Nanobody mutations at a helix and strand surface of argininosuccinate synthase

This site on argininosuccinate synthase from Pseudonocardiaceae presents two kinds of chemistry side by side. The end of a helix and its adjoining loop offer nonpolar side chains, while a nearby strand offers backbone hydrogen-bonding groups amid charged residues. A binder has to cover the former without leaving the latter buried and unpaired. The structures and binding effects described here are a prediction model's presumably sensible estimates, and none has been measured.

Target sequence: MNEAEFCLRAVQANALVPAHANEVWCPATAFVGSDADQVVITFDQGVPVAIDGETVTMLQAVQELNWRVGGRHQPGARTLIAAHRKLEAVTIEPDLLAFKRRIERRWAELVEDGQWAAPLREALDAFITTSQEQVTGEVRLDLRDRLSPAA

Starting nanobody, 124 residues: QVQLQESGGGLVQAGGSLRLSCAASGRTSSIQAMGWFRQAPGKEREFVATVAWKIGKTVYADFVKGRFTLSRDNAKNMVYLQMNSLKPEDTAVYYCGAMVVVGDSRRAENYDYWGQGTQVTVSS

Here is the predicted structure of the unmutated complex.
């Protein structure tokens, strides 16, 4: 599993991967943020594919958003997760989504414990991937709210 | 390009009912939500109700909960707003909106397409 693939899995699981173990898979370089107040992120089956209409790779999306949002603690990944959660809320059937939120917690626990090769983590990945089939569309985020919890 | 056409407005006495309809046409496959807003003279456009298009989940403004019911027909690209127990303060032009770029569905600026509006007048 390469860096970009792992970063995508974390975003689709709505999980921040800890940086403290030197296993940061999403670029976490902090910048002084820009004055941008909005961003539009395009997802295709849960994969970020464009920022404000400009095609991006997964790593380019994270780095562009790191540049725009700035600060510490993985600002690009946090922004992608916020957008991803909003799109899921209108594209995934409510019962499936409620169960996926529980799966996300277990996925994050396994990753934080270093259990990357665990059969359970692989099974949760399969569930998460299947849940993303309908998660396609564009999401607008207000970046002025980046210090507040996303609803 | 999505076109929206409202219908069903009119004059009704307080306590009465009306059913508004909104037909969507054009590139309707991109629609993520459809909703109703209203605008009384001298006021800003106010959120009434919205439905997440693919999953049927609805959200209502606090002031209409219990009196209005939003429903959808995906096969016909229609949404309906059943308005019961109407009050004079419900008098407004009602607009149908379609959201393509997902954002907070209660905010009018997050809707990408609008209909022409249909007048609802509730007499005392």
């Amino acid at each position: 599993m390469n860096e970009a693939e792992f970063c995508l899995r974390a975003v689709q699981a709505n999980a921040l991967v800890p940086a403290h173990a030197n296993e940061v898979w999403c670029p976490a370089t902090a910048f002084v943020g820009s004055d941008a107040d909005q961003v539009v992120i395009t997802f295709d089956q849960g994969v970020p594919v464009a920022i404000d209409g400009e095609t991006v790779t997964m790593l380019q999306a994270v780095q562009e958003l790191n540049w725009r949002v700035g600060g510490r603690h993985q600002p690009g990944a946090r922004t992608l997760i916020a957008a991803h959660r909003k799109l899921e809320a209108v594209t995934i059937e409510p019962d499936l989504l409620a169960f996926k939120r529980r799966i996300e917690r277990r996925w994050a626990e396994l990753v934080e414990d270093g259990q990357w090769a665990a059969p359970l983590r692989e099974a949760l990945d399969a569930f998460i991937t299947t849940s993303q089939e309908q998660v396609t569309g564009e999401v607008r985020l207000d970046l002025r709210d980046r210090l507040s919890p996303a609803a | 390009q999505v076109q929206l056409q409202e219908s069903g407005g009119g004059l009704v006495q307080a306590g009465g009912s009306l059913r508004l309809s909104c037909a969507a046409s054009g590139r309707t496959s991109s629609i993520q939500a459809m909703g109703w807003f209203r605008q009384a003279p001298g006021k800003e456009r106010e959120f009434v109700a919205t439905v997440a298009w693919k999953i049927g989940k609805t959200v209502y403004a606090d002031f209409v909960k219990g009196r209005f019911t939003l429903s959808r027909d995906n096969a016909k690209n229609m949404v309906y707003l059943q308005m019961n127990s109407l009050k004079p303060e419900d008098t407004a032009v009602y607009y149908c909106g379609a959201m393509v770029v997902v954002g907070d569905s209660r905010r009018a600026e997050n809707y990408d397409y609008w209909g022409q509006g249909t007048q609802v007048t509730v007499s005392s």

Residues are numbered sequentially along each chain, without an antibody numbering scheme. In the starting model, binder A52 and I55 in CDR2 meet the target helix around V90. Binder V101 and V102 in CDR3 lie along the target strand from E138 to R140, and Q32 in CDR1 hydrogen-bonds to the backbone of target T136. All mutations are in the binder, and each trial is compared with the parent, the best design up to that point.

Trial 1. V101I enlarges a CDR3 residue that rests against target V40, E138, V139 and R140. The prediction is essentially unchanged, and the starting design remains the parent. Isoleucine touches the same residues as valine, so its extra carbon apparently finds nothing useful to cover.

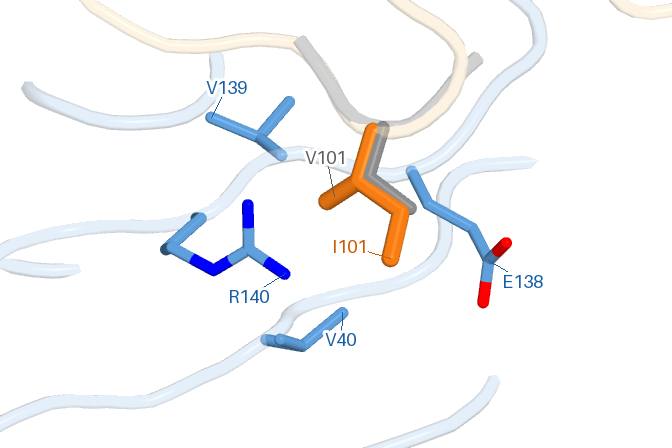
V101I is shown near target V40, E138, V139 and R140, with the old side chain in gray, the new one in orange and the target residues in blue. These views use one predicted model apiece and draw its polar contacts as dashes; only those that persist from model to model count as bonds in the text.

Trial 2. I55T/D112E alters CDR2 and CDR3 together. Binder I55 lies against target V90, T91 and I92, whereas D112 only grazes target R140. The variant is a poorer predicted binder and is dropped. The model cannot place it reliably, so its contacts are unknown. Putting a hydroxyl against a largely nonpolar patch is a plausible cost, but D112E may also contribute.

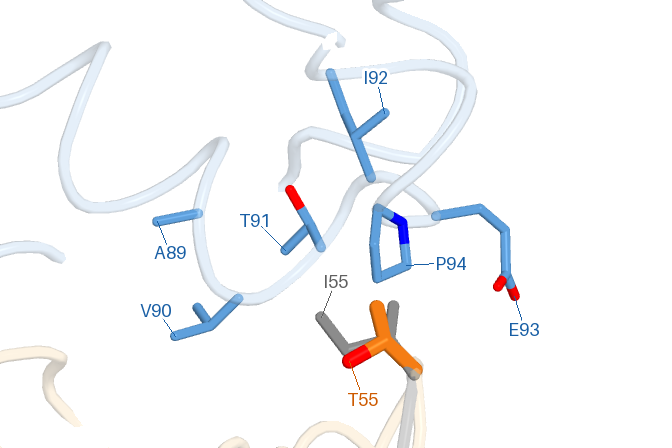
I55T is shown beside the target segment from A89 to P94.

Trial 3. I55M changes only the binder residue that covers target V90, T91 and I92. It underperforms in silico and is not kept. Again no dependable binding geometry emerges. Methionine is nonpolar, but it is longer and more flexible than isoleucine, which suggests that shape matters here as well as hydrophobicity.

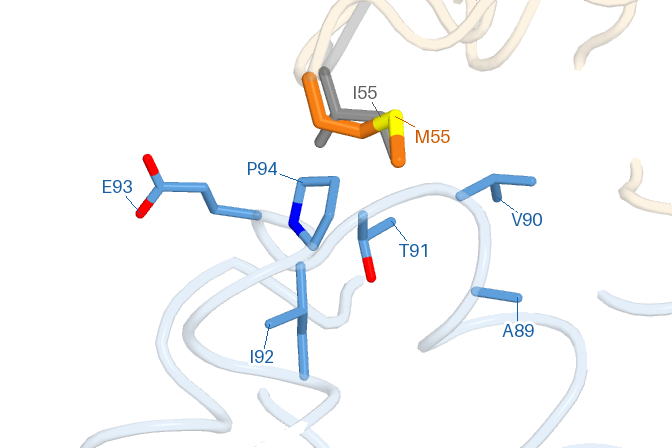
I55M is shown with target A89, V90, T91, I92, E93 and P94.

Trial 4. K57T/G103S replaces K57 in CDR2, which has no stable target contact, and G103 in CDR3, which brushes target R140. The pair comes out ahead in the prediction, and both mutations enter the parent. Binder S103 now hydrogen-bonds to the backbone of R140, while T57 lightly touches target P94. A small hydroxyl side chain is well suited to pairing with an exposed strand backbone, making the new bond an attractive explanation, although neither mutation is tested alone.

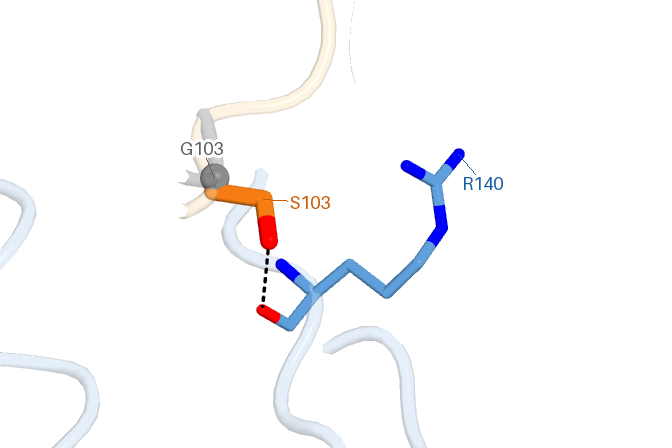
G103S is shown next to target R140.

Trial 5. V102L lengthens a central CDR3 residue. In the parent, V102 contacts target K86, V90 and V139, bridging helix and strand, and its backbone hydrogen-bonds to the backbones of target E138 and R140. The mutation is expected to hurt severely, so valine stays. The variant has no trustworthy modelled pose. In this parent, leucine may be hard to accommodate while keeping the backbones paired, though that remains an inference.

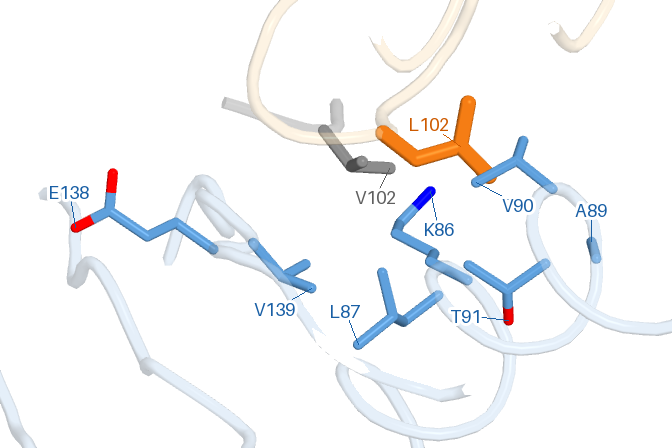
V102L, overlaid on the parent's pose, is shown among target K86, L87, V90, E138 and V139.

Trial 6. S103Y puts an aromatic ring in place of the binder serine that hydrogen-bonds to the backbone of target R140. The result is a much poorer predicted binder, and S103 is retained. Its position on the target is uncertain. Tyrosine also has a hydroxyl, but carries it far from the main chain on a bulky ring, probably out of reach of the serine's partner.

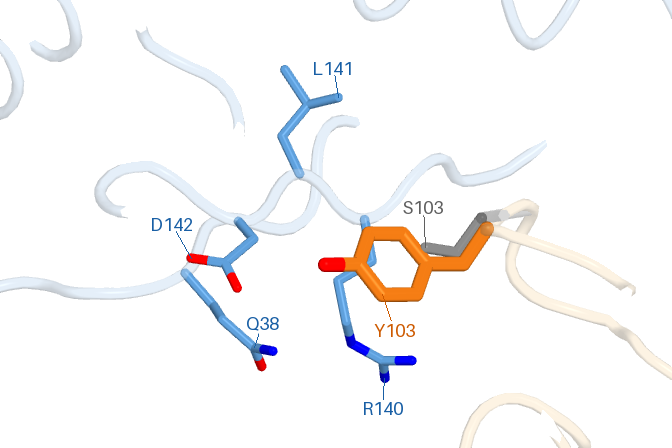
S103Y is shown with target Q38, R140, L141 and D142.

Trial 7. S103E/D112Y changes two CDR3 residues near target R140: S103 bonds to its backbone, and D112 makes only glancing contact. This variant falls far behind in the prediction and is discarded. No reliable pose is available to interpret. Glutamate might seem a natural partner for arginine, but it is longer than serine and cannot donate a side-chain hydrogen bond when charged. The loss could also owe something to D112Y.

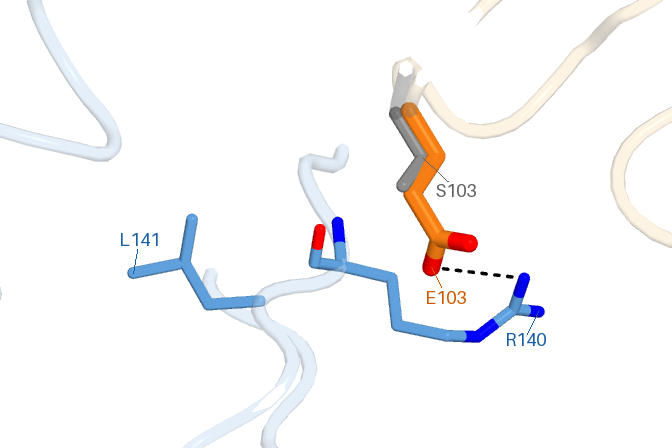
S103E is shown beside target R140 and L141.

Trial 8. I55V removes one carbon from the CDR2 side chain that sits against target V90, T91 and I92. It outperforms the parent in silico and is carried forward. V55 keeps those contacts and also reaches target E93. The shorter side chain may let CDR2 settle closer to the target loop. Valine retains the branched, nonpolar character of isoleucine, without the length of methionine or the polarity of threonine.

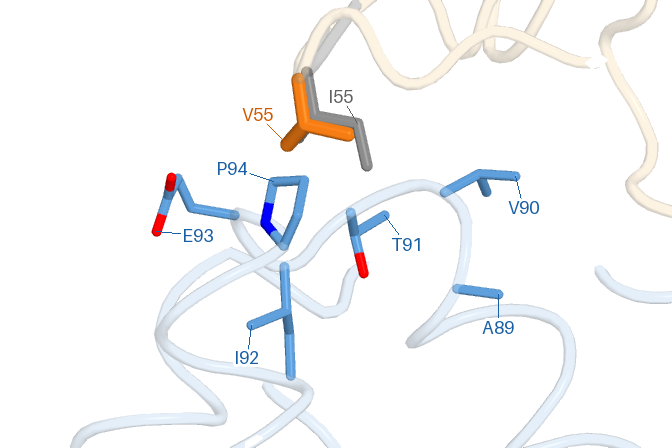
I55V is shown against target residues A89 to P94.

Trial 9. A52T/E109I replaces binder A52, which touches target V90, and binder E109, which skims target R140. Together they are expected to hurt, and neither is adopted. T52 still meets V90, but I109 makes no persistent contact. Elsewhere, binder V55 loses V90 and binder V101 gains target V40. The larger residue at 52 may nudge CDR2 away from the helix, although removing an acidic residue near R140 could matter too.

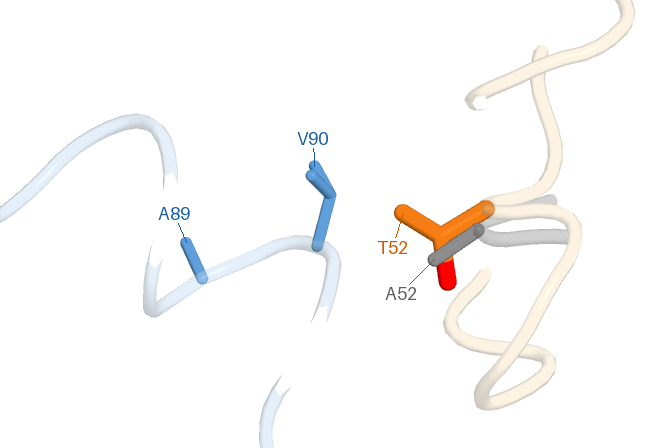
A52T is shown near target A89 and V90.

Trial 10. V55I/V101T restores isoleucine in CDR2 and introduces a hydroxyl in CDR3. In the parent, V55 contacts target V90 through E93, and V101 lies against target E138, V139 and R140. The variant comes out behind in the prediction, leaving the parent unchanged. I55 no longer reaches E93, while T101 keeps the strand contacts and adds a hydrogen bond to E138. That bond does not yield a net gain. Since V55I reverses trial 8, it could account for the decline, and the effect of V101T alone is unresolved.

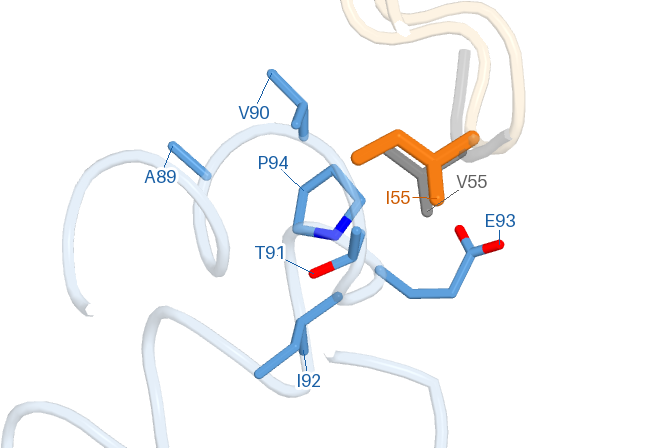
V55I is shown alongside target residues A89 to P94.

Trial 11. A33L enlarges a CDR1 residue that has no consistent contact with the target. The mutant is a far better predicted binder and becomes the parent. L33 reaches target V90, which binder A52, V55 and V102 already touch. Leucine probably fills space that alanine leaves empty, burying this nonpolar helix residue more completely with side chains from all three CDRs.

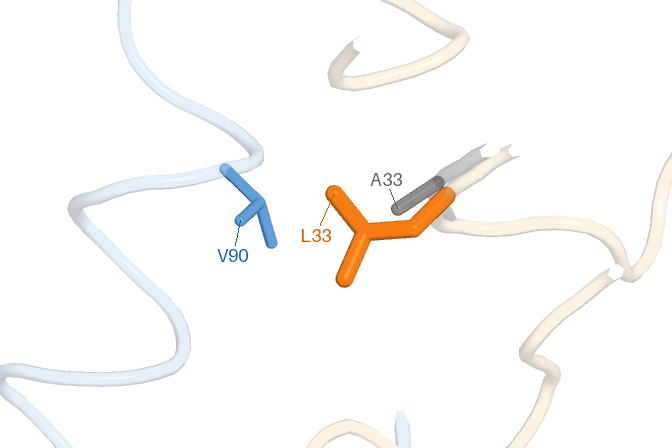
A33L is shown with target V90.

Trial 12. V55I/M99Q changes binder V55, which spans target V90 to E93, and M99 in CDR3, which has no lasting target contact. The variant performs about as well as the parent in silico and does not replace it. I55 again lacks the E93 contact, and Q99 stays clear of the target. The preference for valine at 55 may be weaker once L33 is present, although a compensating effect of M99Q is not excluded by this trial.

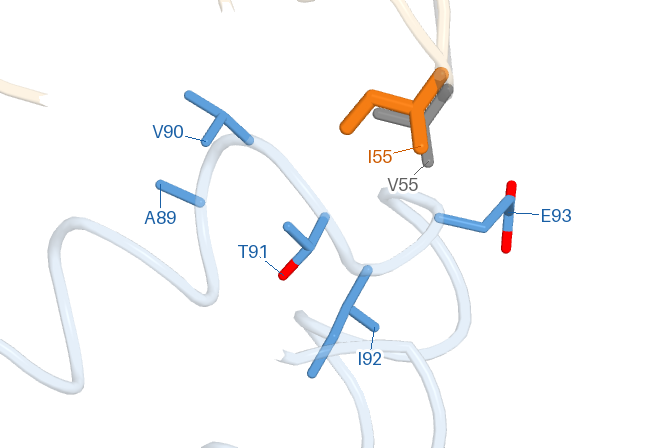
V55I is shown next to target A89, V90, T91, I92 and E93.

Trial 13. V102L is now made in a parent carrying L33 and V55. Here binder V102 touches target V90 and V139 and pairs its backbone with target E138 and R140. The prediction comes out roughly level, and valine is kept. L102 preserves these interactions and extends to target K86 and L87, while binder V101 loses contact with V139. The contrast with trial 5 shows that the same mutation can fare differently in different parents. A33L and I55V may stabilize the pose enough to tolerate leucine, but the added contacts bring no clear predicted benefit.

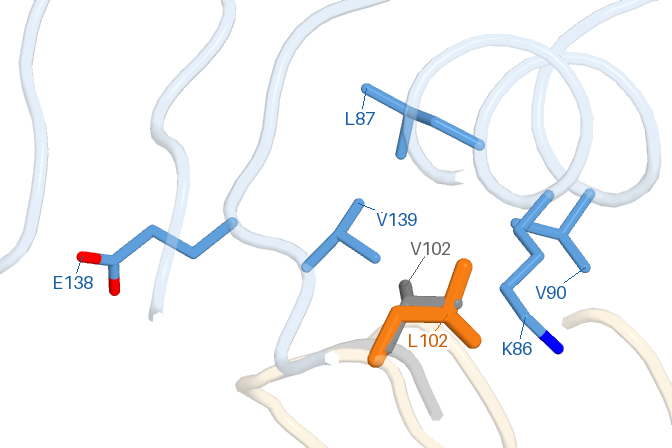
V102L is shown among target K86, L87, V90, E138 and V139.

Trial 14. V101M substitutes a long, flexible side chain for the binder valine lying along target E138, V139 and R140. The change is expected to hurt and is not retained. M101 gains target V40 but loses V139. Because isoleucine is tolerated in trial 1, a side chain branched close to the backbone may suit this position, consistent with the strand preference of valine and isoleucine.

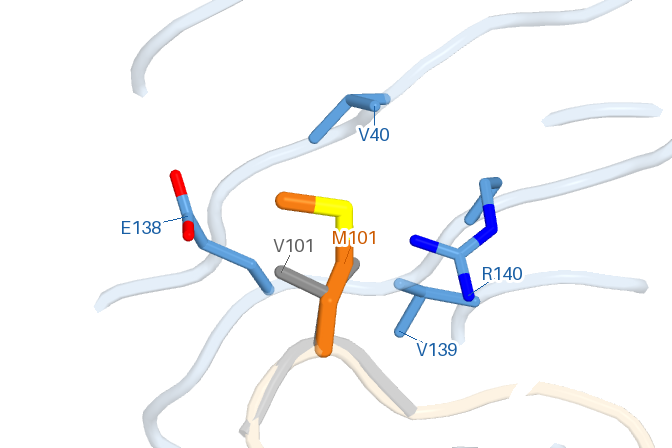
V101M is shown with target V40, E138, V139 and R140.

Trial 15. M99Q/V102L combines mutations at binder M99, which lacks a regular target contact, and V102, which touches target V90 and V139 and bonds to the strand backbone. Predicted binding is about the same, so the parent stands. L102 again adds target K86 and L87 while preserving the backbone bonds, Q99 remains uninvolved, and binder V55 loses target E93. Comparison with trial 13 suggests that M99Q has little effect of its own.

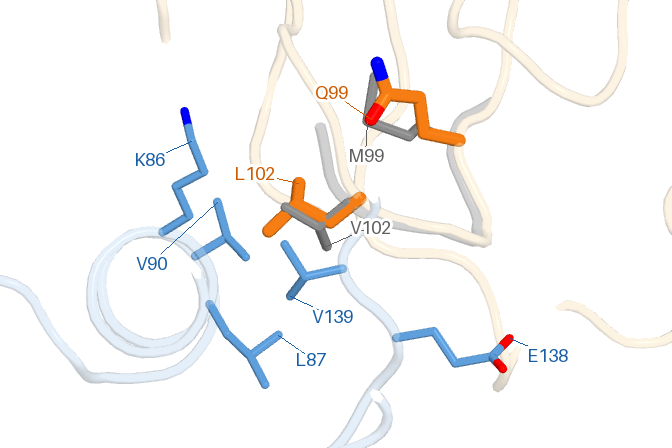
V102L and M99Q are shown with target K86, L87, V90, E138 and V139.

Trial 16. K54G removes the side chain of a CDR2 residue that makes no sustained contact with the target. It underperforms by a wide margin in silico, and lysine stays. G54 makes no such contact either, so the contacts do not explain the loss. Glycine may loosen the loop that presents binder A52 and V55, or the lysine's charge may matter at a distance.

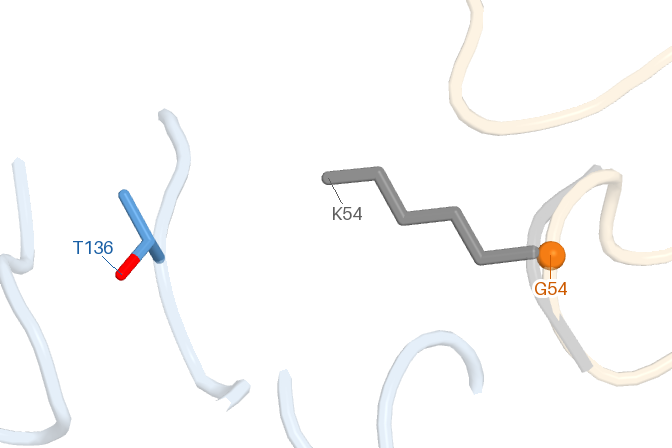
K54G is shown with target T136.

Trial 17. S103L exchanges the binder serine bonded to the backbone of target R140 for a larger, nonpolar residue. The variant comes out far behind in the prediction and is set aside. The model gives it no well-defined placement. Leucine has no hydroxyl to offer, and together with the tyrosine and glutamate variants it suggests that this position has little room for a large side chain.

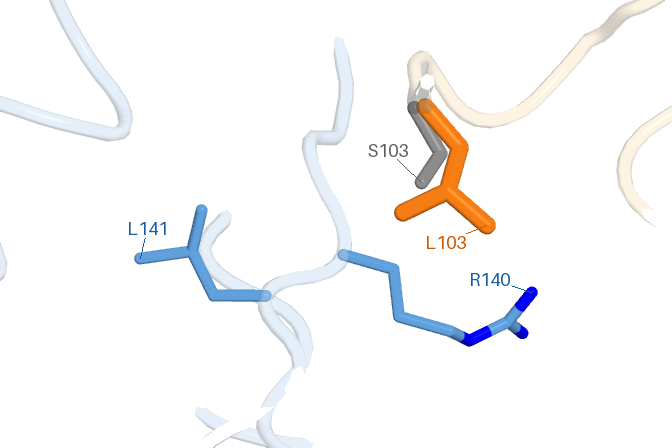
S103L is shown beside target R140 and L141.

The best design overall is the one from trial 11, carrying A33L/I55V/K57T/G103S. It is a far better predicted binder than the starting nanobody, and its interface is modelled with confidence.

Final sequence: QVQLQESGGGLVQAGGSLRLSCAASGRTSSIQLMGWFRQAPGKEREFVATVAWKVGTTVYADFVKGRFTLSRDNAKNMVYLQMNSLKPEDTAVYYCGAMVVVSDSRRAENYDYWGQGTQVTVSS

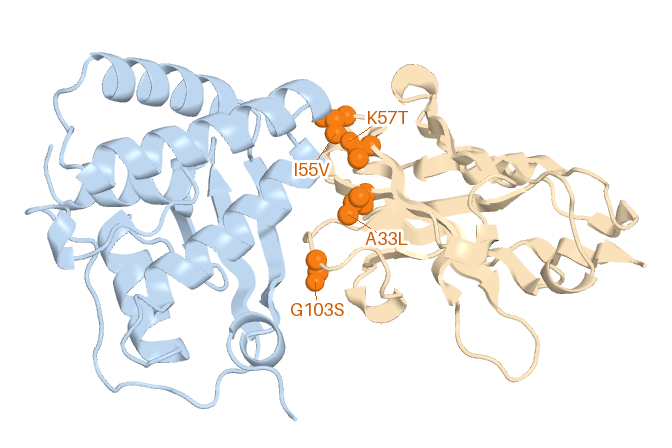
The whole final complex is shown with the target in pale blue, the binder in pale orange and the side chains that differ from the start as orange spheres.

At the helix, the predictions favor close nonpolar coverage of target V90 by binder L33, A52, V55 and V102. Leucine at 33 gives the largest predicted gain. Position 55 suits a compact, branched hydrophobic residue, with valine preferred and isoleucine apparently tolerated alongside L33. Alanine is the safer choice at 52, although threonine is tested there only in combination.

At the strand, the predictions favor preserving the hydrogen bonds to the target backbone, from binder Q32 to T136, from V102 to E138 and R140, and from S103 to R140. They support valine or isoleucine at 101, valine at 102, where tolerance of leucine depends on the parent, and a small hydrogen-bonding residue at 103. They disfavor methionine at 55 or 101, large side chains at 103, and glycine at 54, even though that position does not steadily touch the target.